# Designing a nanobody against a bacterial carrier domain-containing protein

Target, a bacterial carrier domain-containing protein: MHDQLLALITGVVEELNERRSEKIPTEDLPGVVLYGDAGVFDSMHLVNFLALVEEALEDEFDVEISLTSEKAVSRRVSPFSSVRRLIDFIDEEMRLAAAS

Starting nanobody (numbered sequentially, as is the target): DVQLVESGGGLVQPGGSLRLSCAASESLSSFNSMAWYRQGPGEQRELVAVITRGGSANYADSVKGRFTISRDNAKNMVYLLMSNLRPEDTAVYYCNRGSKDPWGQGTQVTVSS

Predicted starting complex, target first:
């Protein structure tokens, strides 16, 4: 599942990079910081990025996962501290949805 | 495919106001966010404002306090209320579901004396 989620997120990043002057690096995408002092996004661009990921998840896996909910933003360890952390969060949410 | 039609642009004096509208061909409730972009002459499209399905809004620093994004899911409409307009706000404005093809024709906003 992690490989599929990484491929999905890579696709979103590549789409954004078509319109960015400063490209988000994809060589070690899991290590990329999404938000914060070293992050590639300010809050507005993060929300837009997360919305694109949410839509890609619905398109690819037919799942509805909120990445901007209180559940996501109130976590003690932020899922936006890296792409790897975001993938872990999504994978866990998908596993919980499937188990119910 | 979703069709998005922007309207409400025009010529306005500095300090003036406009309200842009975006009509969607499908229910907005199926989109996780909607956004307004703008593109000035010879420039790349830039993100101006985002509104989530839940109604939370975020803005580019250049427009904070002057622009308000809103959505009316019952009417399948997204709006951008622009106030205290400046010449640098001159651009073609587009709505979109997070920078995805296809794009609409846009609506021209020109701020000039």
């Amino acid at each position: 599942m992690h490989d599929q989620l990484l491929a999905l997120i890579t696709g979103v990043v590549e789409e954004l990079n078509e319109r960015r002057s400063e490209k988000i690096p994809t060589e070690d995408l899991p290590g990329v910081v999404l938000y914060g002092d070293a992050g590639v996004f300010d809050s507005m661009h993060l929300v837009n990025f997360l919305a694109l990921v949410e839509e890609a998840l619905e398109d690819e896996f037919d799942v509805e996962i909120s990445l901007t909910s209180e559940k996501a933003v109130s976590r003690r360890v932020s899922p936006f501290s890296s792409v790897r952390r975001l993938i872990d969060f999504i994978d866990e949410e998908m596993r919980l949805a499937a188990a119910s | 495919d979703v069709q998005l039609v922007e309207s409400g642009g025009g010529l306005v004096q500095p300090g003036g106001s406009l309200r842009l509208s975006c009509a969607a061909s499908e229910s907005l409730s199926s989109f996780n966010s909607m956004a307004w972009y703008r593109q000035g002459p010879g420039e790349q499209r830039e993100l101006v404002a985002v509104i989530t399905r839940g109604g939370s809004a975020n803005y580019a620093d250049s427009v904070k306090g002057r622009f308000t994004i809103s959505r009316d899911n019952a009417k399948n409409m997204v709006y951008l209320l622009m106030s205290n307009l400046r010449p640098e706000d001159t651009a073609v404005y587009y709505c979109n579901r997070g920078s995805k093809d296809p794009w609409g024709q846009g609506t021209q906003v020109t701020v000039s004396s």

All structures here are computed, and every binding outcome is a prediction drawn from those models, not a measurement.

## Round 1: V50D

Q: What does V50D, in the binder's CDR2, do to the starting design?

A: Predicted binding is weaker. Neither version settles reliably on the target, so contacts cannot explain the result. The starting design remains the incumbent, the best so far.

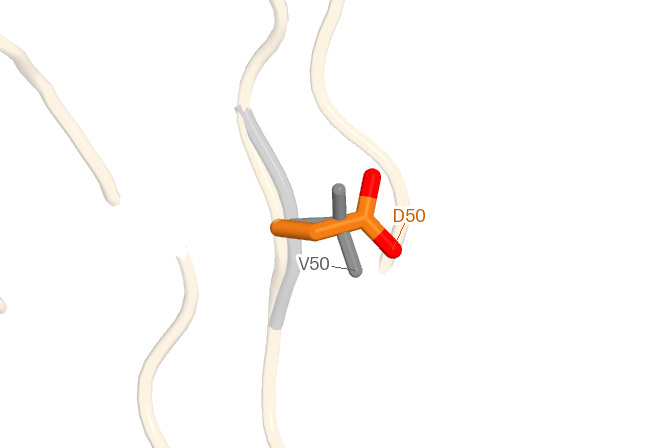
V50D, with the old binder overlaid on the new pose and no target residue near enough to draw; close-ups show old side chains in gray, new ones in orange and target residues in blue. The close-ups each come from a single predicted structure, whose polar contacts are dashed; the description keeps to bonds found in a majority of the models.

## Round 2: F31H, S33F, R53H and G98V

Q: How does the binder fare with F31H and S33F in CDR1, R53H in CDR2 and G98V in CDR3?

A: The set is predicted to diminish binding and is dropped. The placement stays uncertain, and no single substitution can be blamed.

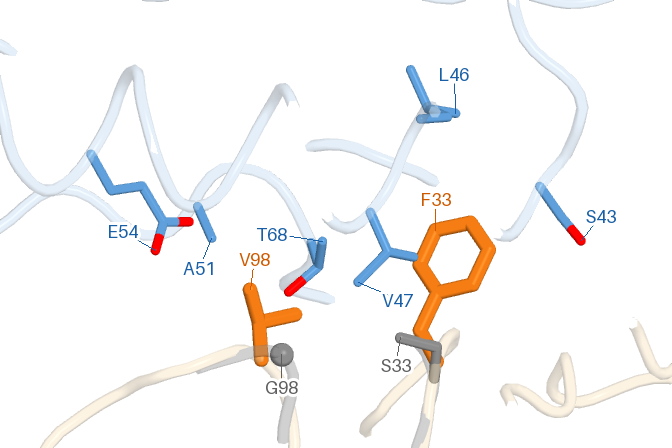
S33F and G98V near target S43, L46, V47, A51, E54 and T68, with the old binder overlaid on the new pose.

## Round 3: F31N, T52Y, N58H and S99H

Q: What follows from F31N in CDR1, T52Y and N58H in CDR2, and S99H in CDR3?

A: By the model, this variant is less likely to bind. It too lacks a dependable pose to interpret, and the incumbent stays.

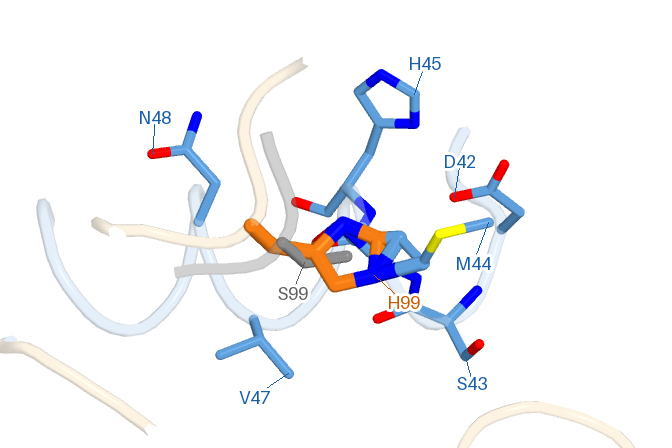
S99H near target D42, S43, M44, H45, V47 and N48, with the old binder overlaid on the new pose.

## Round 4: G98S and S99A

Q: What is the effect of G98S and S99A, neighbors in CDR3?

A: Predicted binding weakens, and both are discarded. Replacing glycine restricts a backbone, but with no trustworthy pose the cause is unknown.

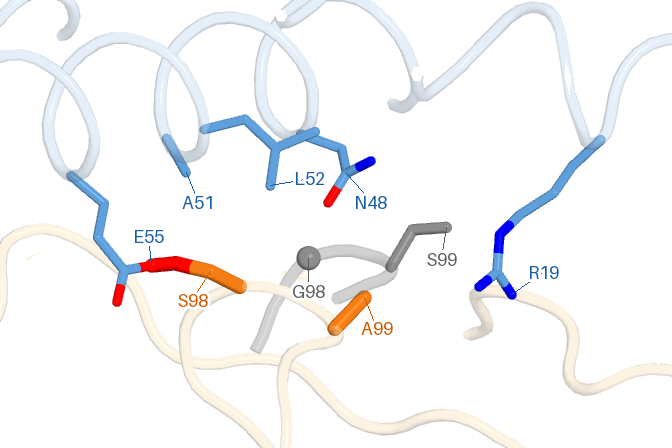
G98S and S99A with target R19, N48, A51, L52 and E55.

## Round 5: R97K

Q: What happens with R97K, which exchanges one positive side chain for another in CDR3?

A: The substitution is predicted to diminish binding, so arginine stays. The binder's position remains too uncertain to suggest why.

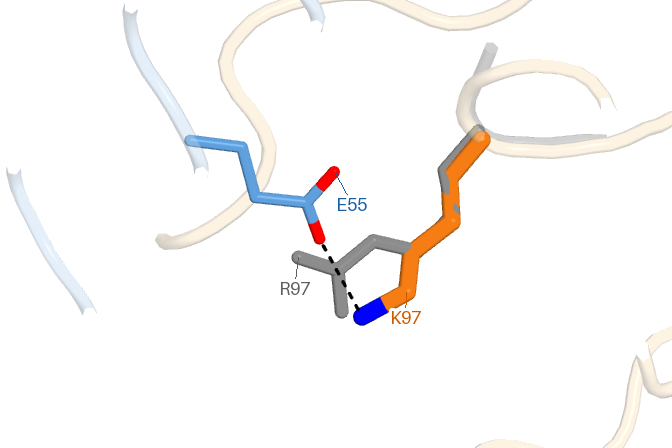
R97K with target E55.

## Round 6: S33V and N58A

Q: How do S33V in CDR1 and N58A in CDR2 affect the design?

A: Predicted binding is far stronger, and this variant becomes the incumbent. A confident pose now appears, with binder V33 resting against target A51 and L52, and binder A58 against target M44.

Both substitutions replace a polar side chain with a compact nonpolar one. That probably suits this hydrophobic stretch of helix, where a buried polar group would lose water without gaining a partner. Their separate contributions are unknown.

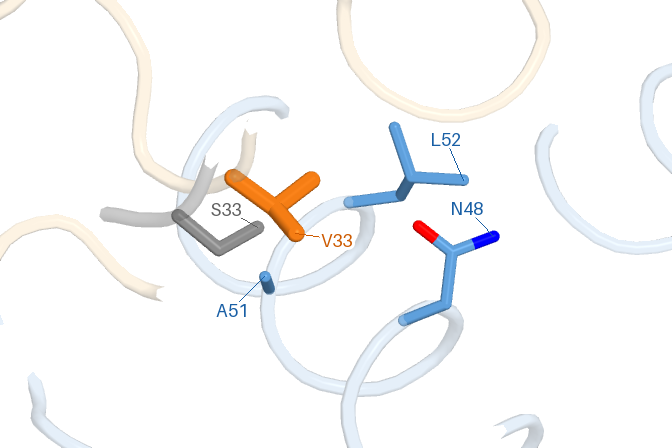
S33V with target N48, A51 and L52.

## Round 7: R53K and S99R

Q: What comes of R53K in CDR2 together with S99R in CDR3?

A: Predicted binding is about the same, so the incumbent stands. Binder K53 keeps the arginine's salt bridge to target E58. Where S99 only grazed target E15, L16 and R19, R99 lies against E15 and L52, pairs with the charge of E15 and hydrogen-bonds to R19 through its backbone.

Binder Y37, G98 and K100 also gain hydrogen bonds, but the salt bridges from binder K100 to target E55 and from binder D101 to target R19 disappear. The gains and losses may cancel.

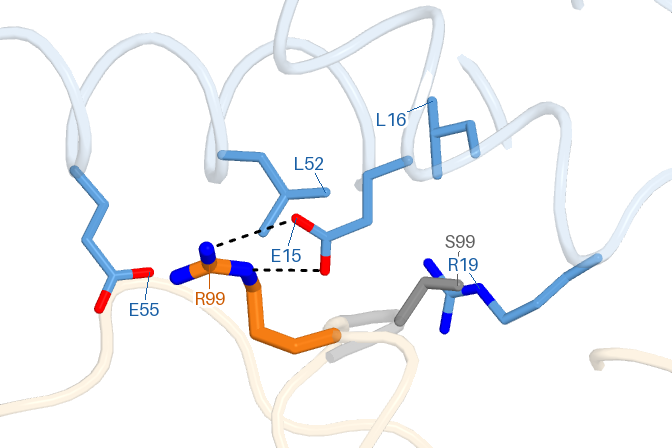
S99R with target E15, L16, R19, L52 and E55.

## Round 8: S30T, N32R, A58H and D101E

Q: What results from S30T and N32R in CDR1, A58H in CDR2 and D101E in CDR3?

A: The model finds binding about equally likely, and none is kept. Binder R32 turns the asparagine's hydrogen bonds with target E54 and E58 into salt bridges, while binder R53 and R97 lose theirs to target E58 and E55. The new arginine may simply take over pairing with an acidic patch that already had partners.

Binder H58 reaches target V47 as well as M44, and T30 skims target E55 as serine did. Binder E101 keeps the bridge to target R19 without the aspartate's close approach to the like-charged target E18.

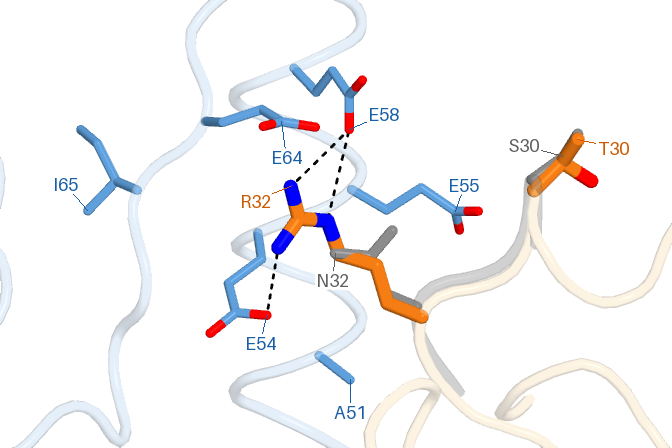
N32R and S30T with target A51, E54, E55, E58, E64 and I65.

## Round 9: F31Y, V33G, S99R and K100Y

Q: How does the design respond to F31Y and V33G in CDR1, with S99R and K100Y in CDR3?

A: Predicted binding is weaker, and the incumbent holds. Binder G33 has no side chain to cover target A51 and L52, and Y100 gives up the lysine's salt bridge to target E55. Binder V50 also loses target M44, and binder D101 loses target R19.

R99 bridges to target E15, apparently too little to compensate, while Y31 stays as peripheral as phenylalanine. Lost packing and lost charge pairs could both contribute.

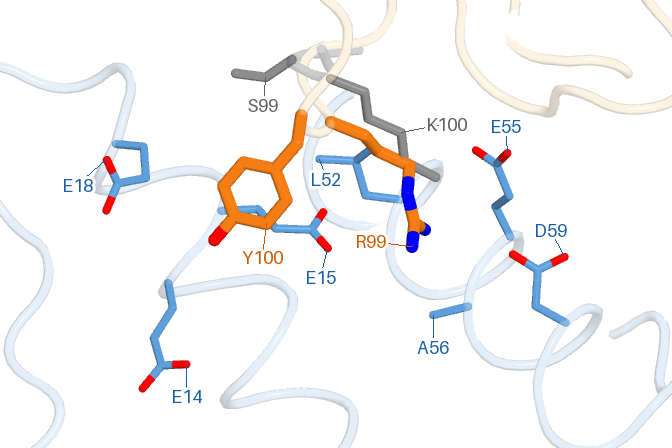
S99R and K100Y with target E14, E15, E18, L52, E55, A56 and D59.

## Round 10: N32Y

Q: What does N32Y in CDR1 do on its own?

A: It is predicted to boost binding and joins the incumbent. Binder N32 lay against target A51 and E55 and hydrogen-bonded to E54 and E58. Y32 spreads across A51, E54, E55 and E58, hydrogen-bonds to E58 and uses its backbone to bond with E55.

The ring probably helps by covering the glutamates' nonpolar stems while still offering a polar group. The gain comes even though binder R53 loses its salt bridge to target E58.

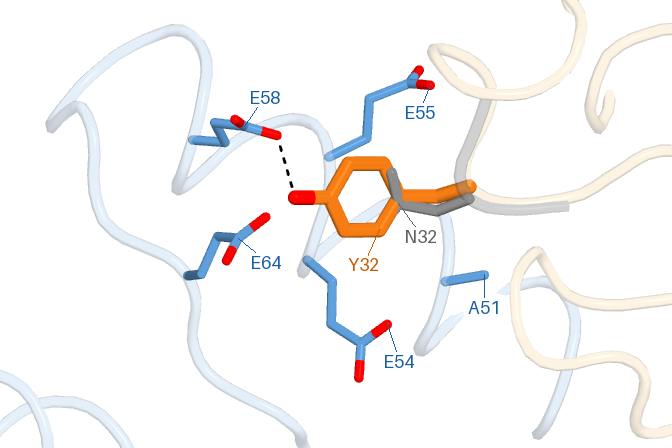
N32Y with target A51, E54, E55, E58 and E64.

## Round 11: S99N

Q: What is the effect of S99N in CDR3?

A: Predicted binding is essentially unchanged, so the incumbent keeps serine. Binder N99 replaces the serine's glancing contacts with a hydrogen bond to the backbone of target E15 and packing against L16 and R19. Those contacts may only repay the cost of taking the amide out of water.

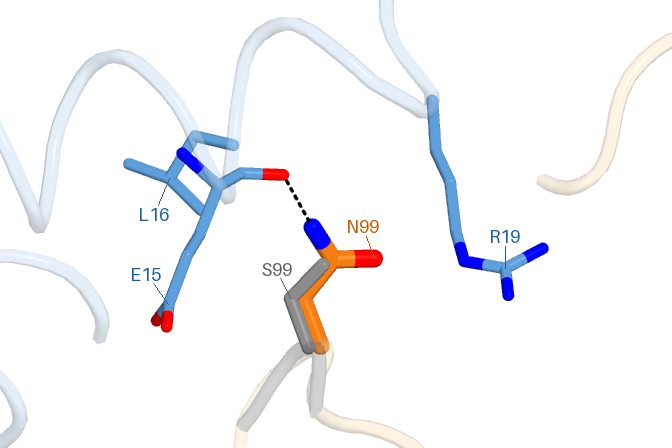
S99N with target E15, L16 and R19.

## Round 12: S30K, F31N, S56I and S99N

Q: What happens when S30K and F31N in CDR1 and S56I in CDR2 accompany S99N in CDR3?

A: The variant is more likely to bind, by the model, and all four pass into the incumbent. Binder K30 and N31 only brush target E55, like their predecessors. I56 grazes target T68, where serine had no lasting contact. N99 repeats its round 11 contacts, and binder R97 loses its bridge to target E55.

The contacts do not readily explain the gain. S99N alone was neutral, which points toward the other substitutions or the combination. Lysine might help through longer-range attraction to the acidic surface.

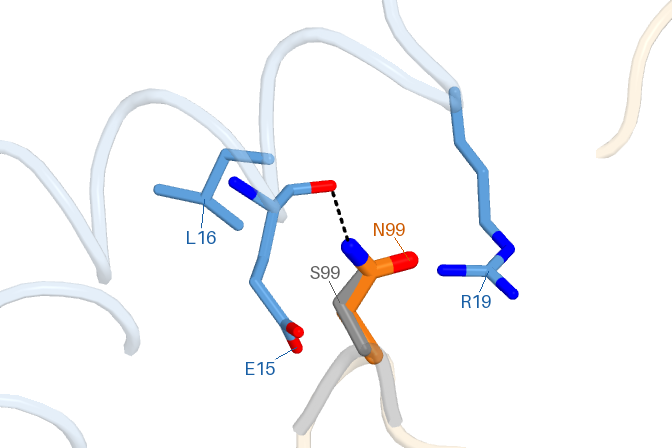
S99N with target E15, L16 and R19.

## Round 13: K30S and V33F

Q: How do K30S and V33F, both in CDR1, change the prediction?

A: Predicted binding is far weaker, and the pair is rejected. Binder S30 loses the lysine's faint contact with target E55. F33 meets target A51 and L52 as valine did, but neighboring binder Y32 loses its packing on A51 and E54 and its backbone bond to E55. Binder A58 gains target V47, while binder D61 approaches the like-charged target D42.

The larger ring plausibly pushes the loop out of place, though K30S may share the blame.

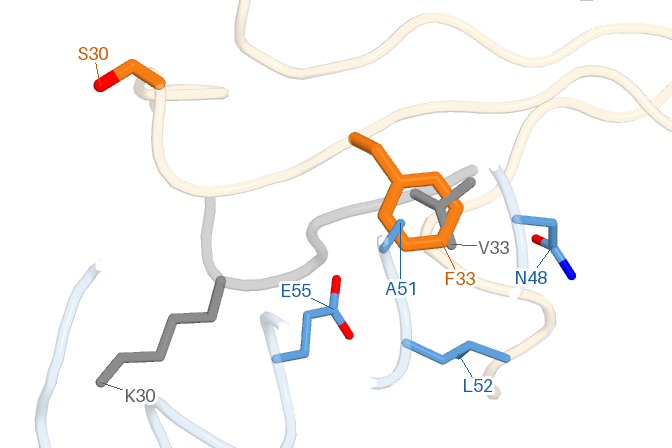
V33F and K30S with target N48, A51, L52 and E55.

## Round 14: Y32E and V50T

Q: What follows from Y32E in CDR1 and V50T in CDR2?

A: Together they are predicted to diminish binding sharply, and the incumbent stays. The model can no longer place the binder confidently. Glutamate puts a negative charge where tyrosine faced target E54, E55 and E58. Threonine puts a hydroxyl where valine met target M44, V47 and N48. Either mismatch could be responsible.

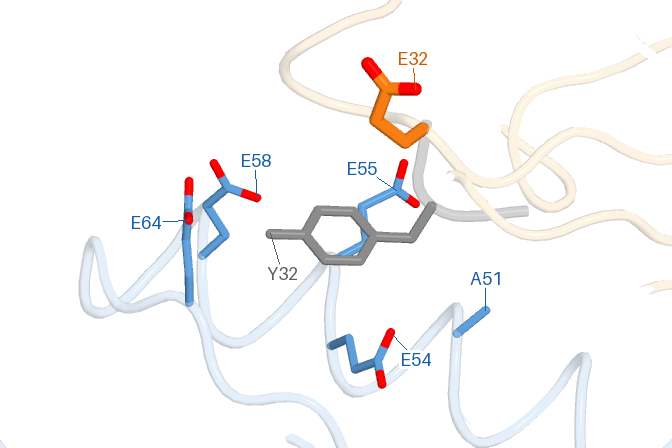
Y32E with target A51, E54, E55, E58 and E64.

## Round 15: N99S

Q: What does N99S, a return to the original CDR3 residue, do?

A: Predicted binding hardly moves, and the incumbent retains asparagine. Binder S99 gives up the bond to the backbone of target E15 and only skims E15, L16, R19 and L52. Binder D101 also nears the like-charged target E18. As in round 11, serine and asparagine appear interchangeable, so round 12's gain probably arose among positions 30, 31 and 56.

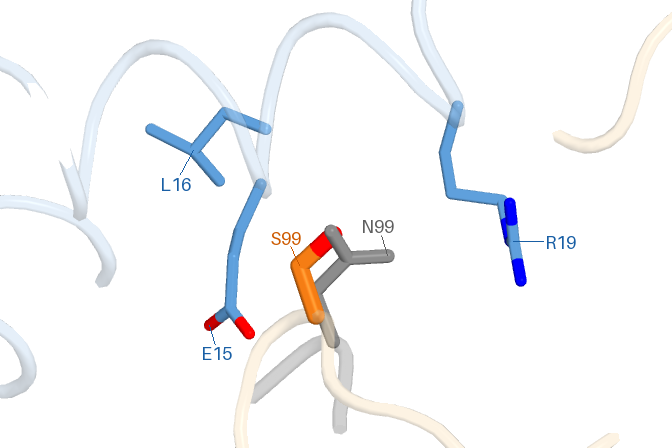
N99S with target E15, L16 and R19.

## Round 16: Y32K, V33Y, R53S and G98R

Q: How does the binder fare with Y32K and V33Y in CDR1, R53S in CDR2 and G98R in CDR3?

A: It is far less likely to bind, by the model, and the set is discarded. No reliable pose remains. The substitutions remove the ring of binder Y32, enlarge the side chain facing target A51 and L52, and add bulk at binder G98, whose backbone bonded to target N48. Binder R53 had only light contact with target E58 and E64.

Crowding is a plausible cause, but these effects cannot be separated.

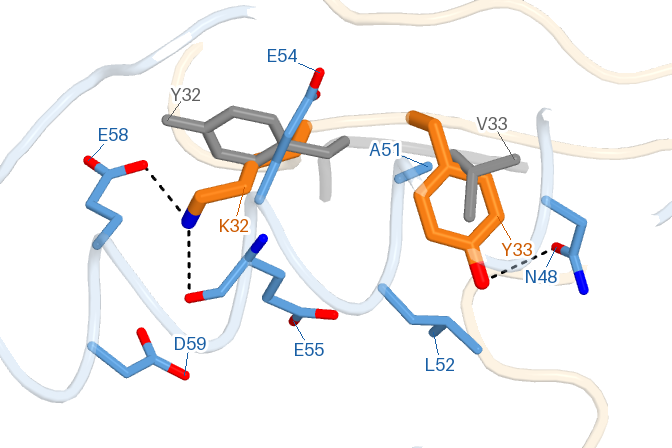
Y32K and V33Y with target N48, A51, L52, E54, E55, E58 and D59.

## Round 17: R53F and N99Y

Q: What comes of R53F in CDR2 and N99Y in CDR3?

A: Predicted binding falls steeply, so neither is carried forward. Binder F53 loses the arginine's slight contact with target E58 and E64. Y99 trades the asparagine's contacts for packing on target E15 and L52 and a bond from its own backbone to R19.

Binder Y32 again loses target A51, E54 and its backbone bond to E55, as in round 13. Either new ring may be disturbing how CDR1 sits.

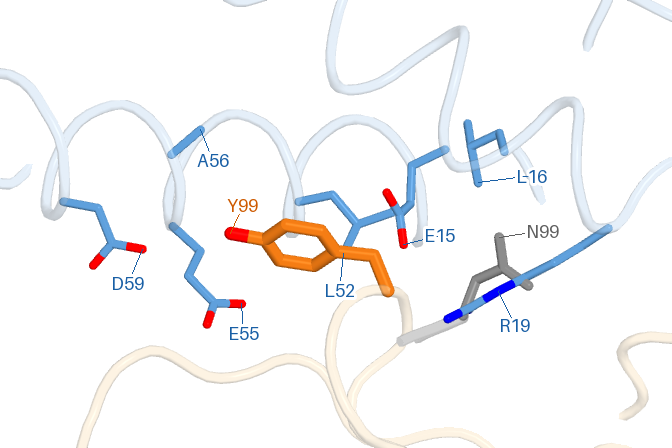
N99Y with target E15, L16, R19, L52, E55, A56 and D59.

## Round 18: Y32N and N99R

Q: What results from Y32N in CDR1 and N99R in CDR3?

A: The pair is predicted to diminish binding, leaving the incumbent in place. Binder N32 hydrogen-bonds to target A51, E54 and E55 but covers less surface than tyrosine. R99 forms salt bridges with target E15 and E55, and binder R53 regains target E58. Meanwhile, binder G98, K100 and D101 lose their links to target N48, E55 and R19, respectively.

Given round 10, losing tyrosine probably accounts for some of the decline. Arginine at 99 again seems to displace existing charge pairs.

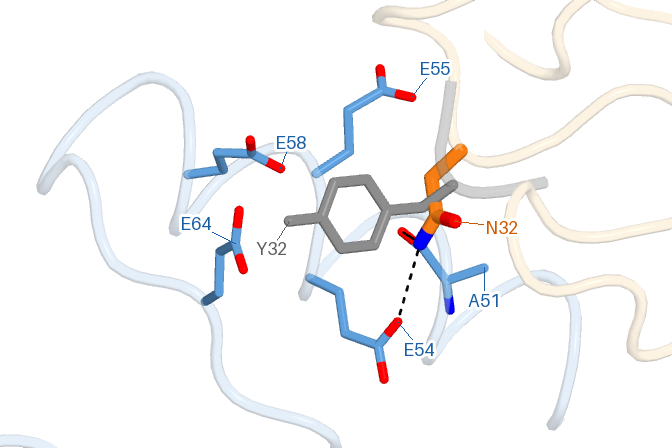
Y32N with target A51, E54, E55, E58 and E64.

## Round 19: V50D

Q: What does V50D in CDR2 do in the present incumbent?

A: Predicted binding is far weaker, and valine stays. Binder V50 fits against target M44, V47 and N48, whereas the aspartate variant has no dependable pose. Burying a charge against this largely nonpolar patch is probably too costly. That reading also fits the result with V50T in round 14.

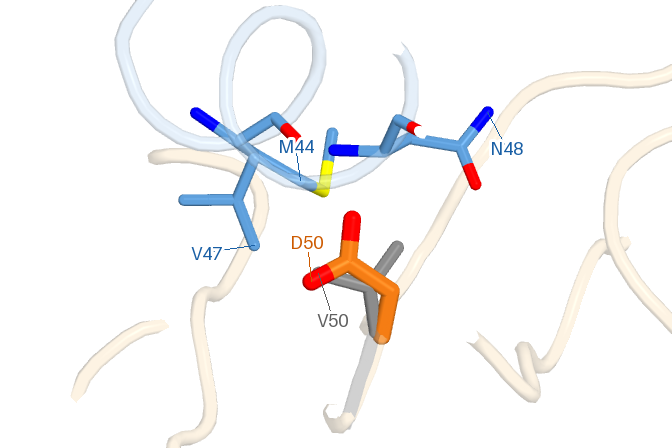
V50D with target M44, V47 and N48, the variant overlaid on the earlier design's pose.

## The overall best design

The round 12 design is the best overall, with a confident modeled interface and far stronger predicted binding than the start. It carries S30K, F31N, N32Y, V33 in place of serine, S56I, N58A and S99N.

Its sequence: DVQLVESGGGLVQPGGSLRLSCAASESLSKNYVMAWYRQGPGEQRELVAVITRGGIAAYADSVKGRFTISRDNAKNMVYLLMSNLRPEDTAVYYCNRGNKDPWGQGTQVTVSS

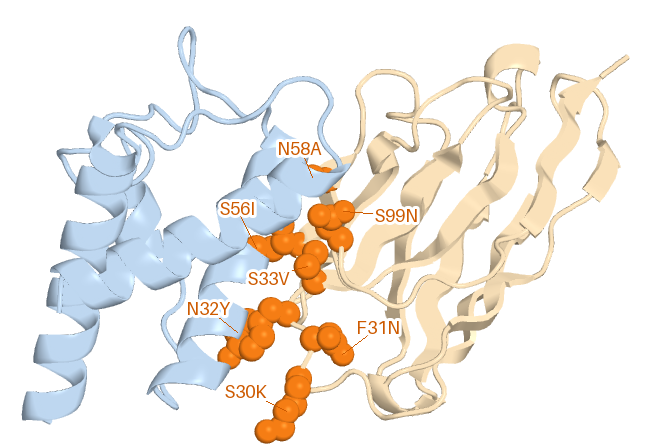
The whole final complex, with the target pale blue, the binder pale orange and side chains that differ from the start as orange spheres.

## What this target wants from a binder

The predictions favor compact nonpolar side chains against the target's helical surface from M44 to L52. Binder V33 covers target A51 and L52, V50 meets M44, V47 and N48, and A58 meets M44. Framework residues L47 and A60 complete the binder's packing around target M44.

At the acidic patch of target E54, E55 and E58, they favor tyrosine at binder position 32, which combines broad packing with hydrogen bonding. In CDR3, the binder's G98 backbone bonds to target N48, K100 pairs with target E55, and D101 pairs with target R19, which binder W103 also contacts. Serine and asparagine serve about equally at position 99. K30, N31 and I56 are favored as a group, for reasons that remain unclear.

The predictions most clearly disfavor aspartate at binder position 50. Evidence from combined substitutions also argues against glycine or an aromatic ring at 33, an acid at 32 and replacing G98. New salt bridges deserve caution, because in these models they repeatedly come at the expense of existing ones and bring no predicted gain.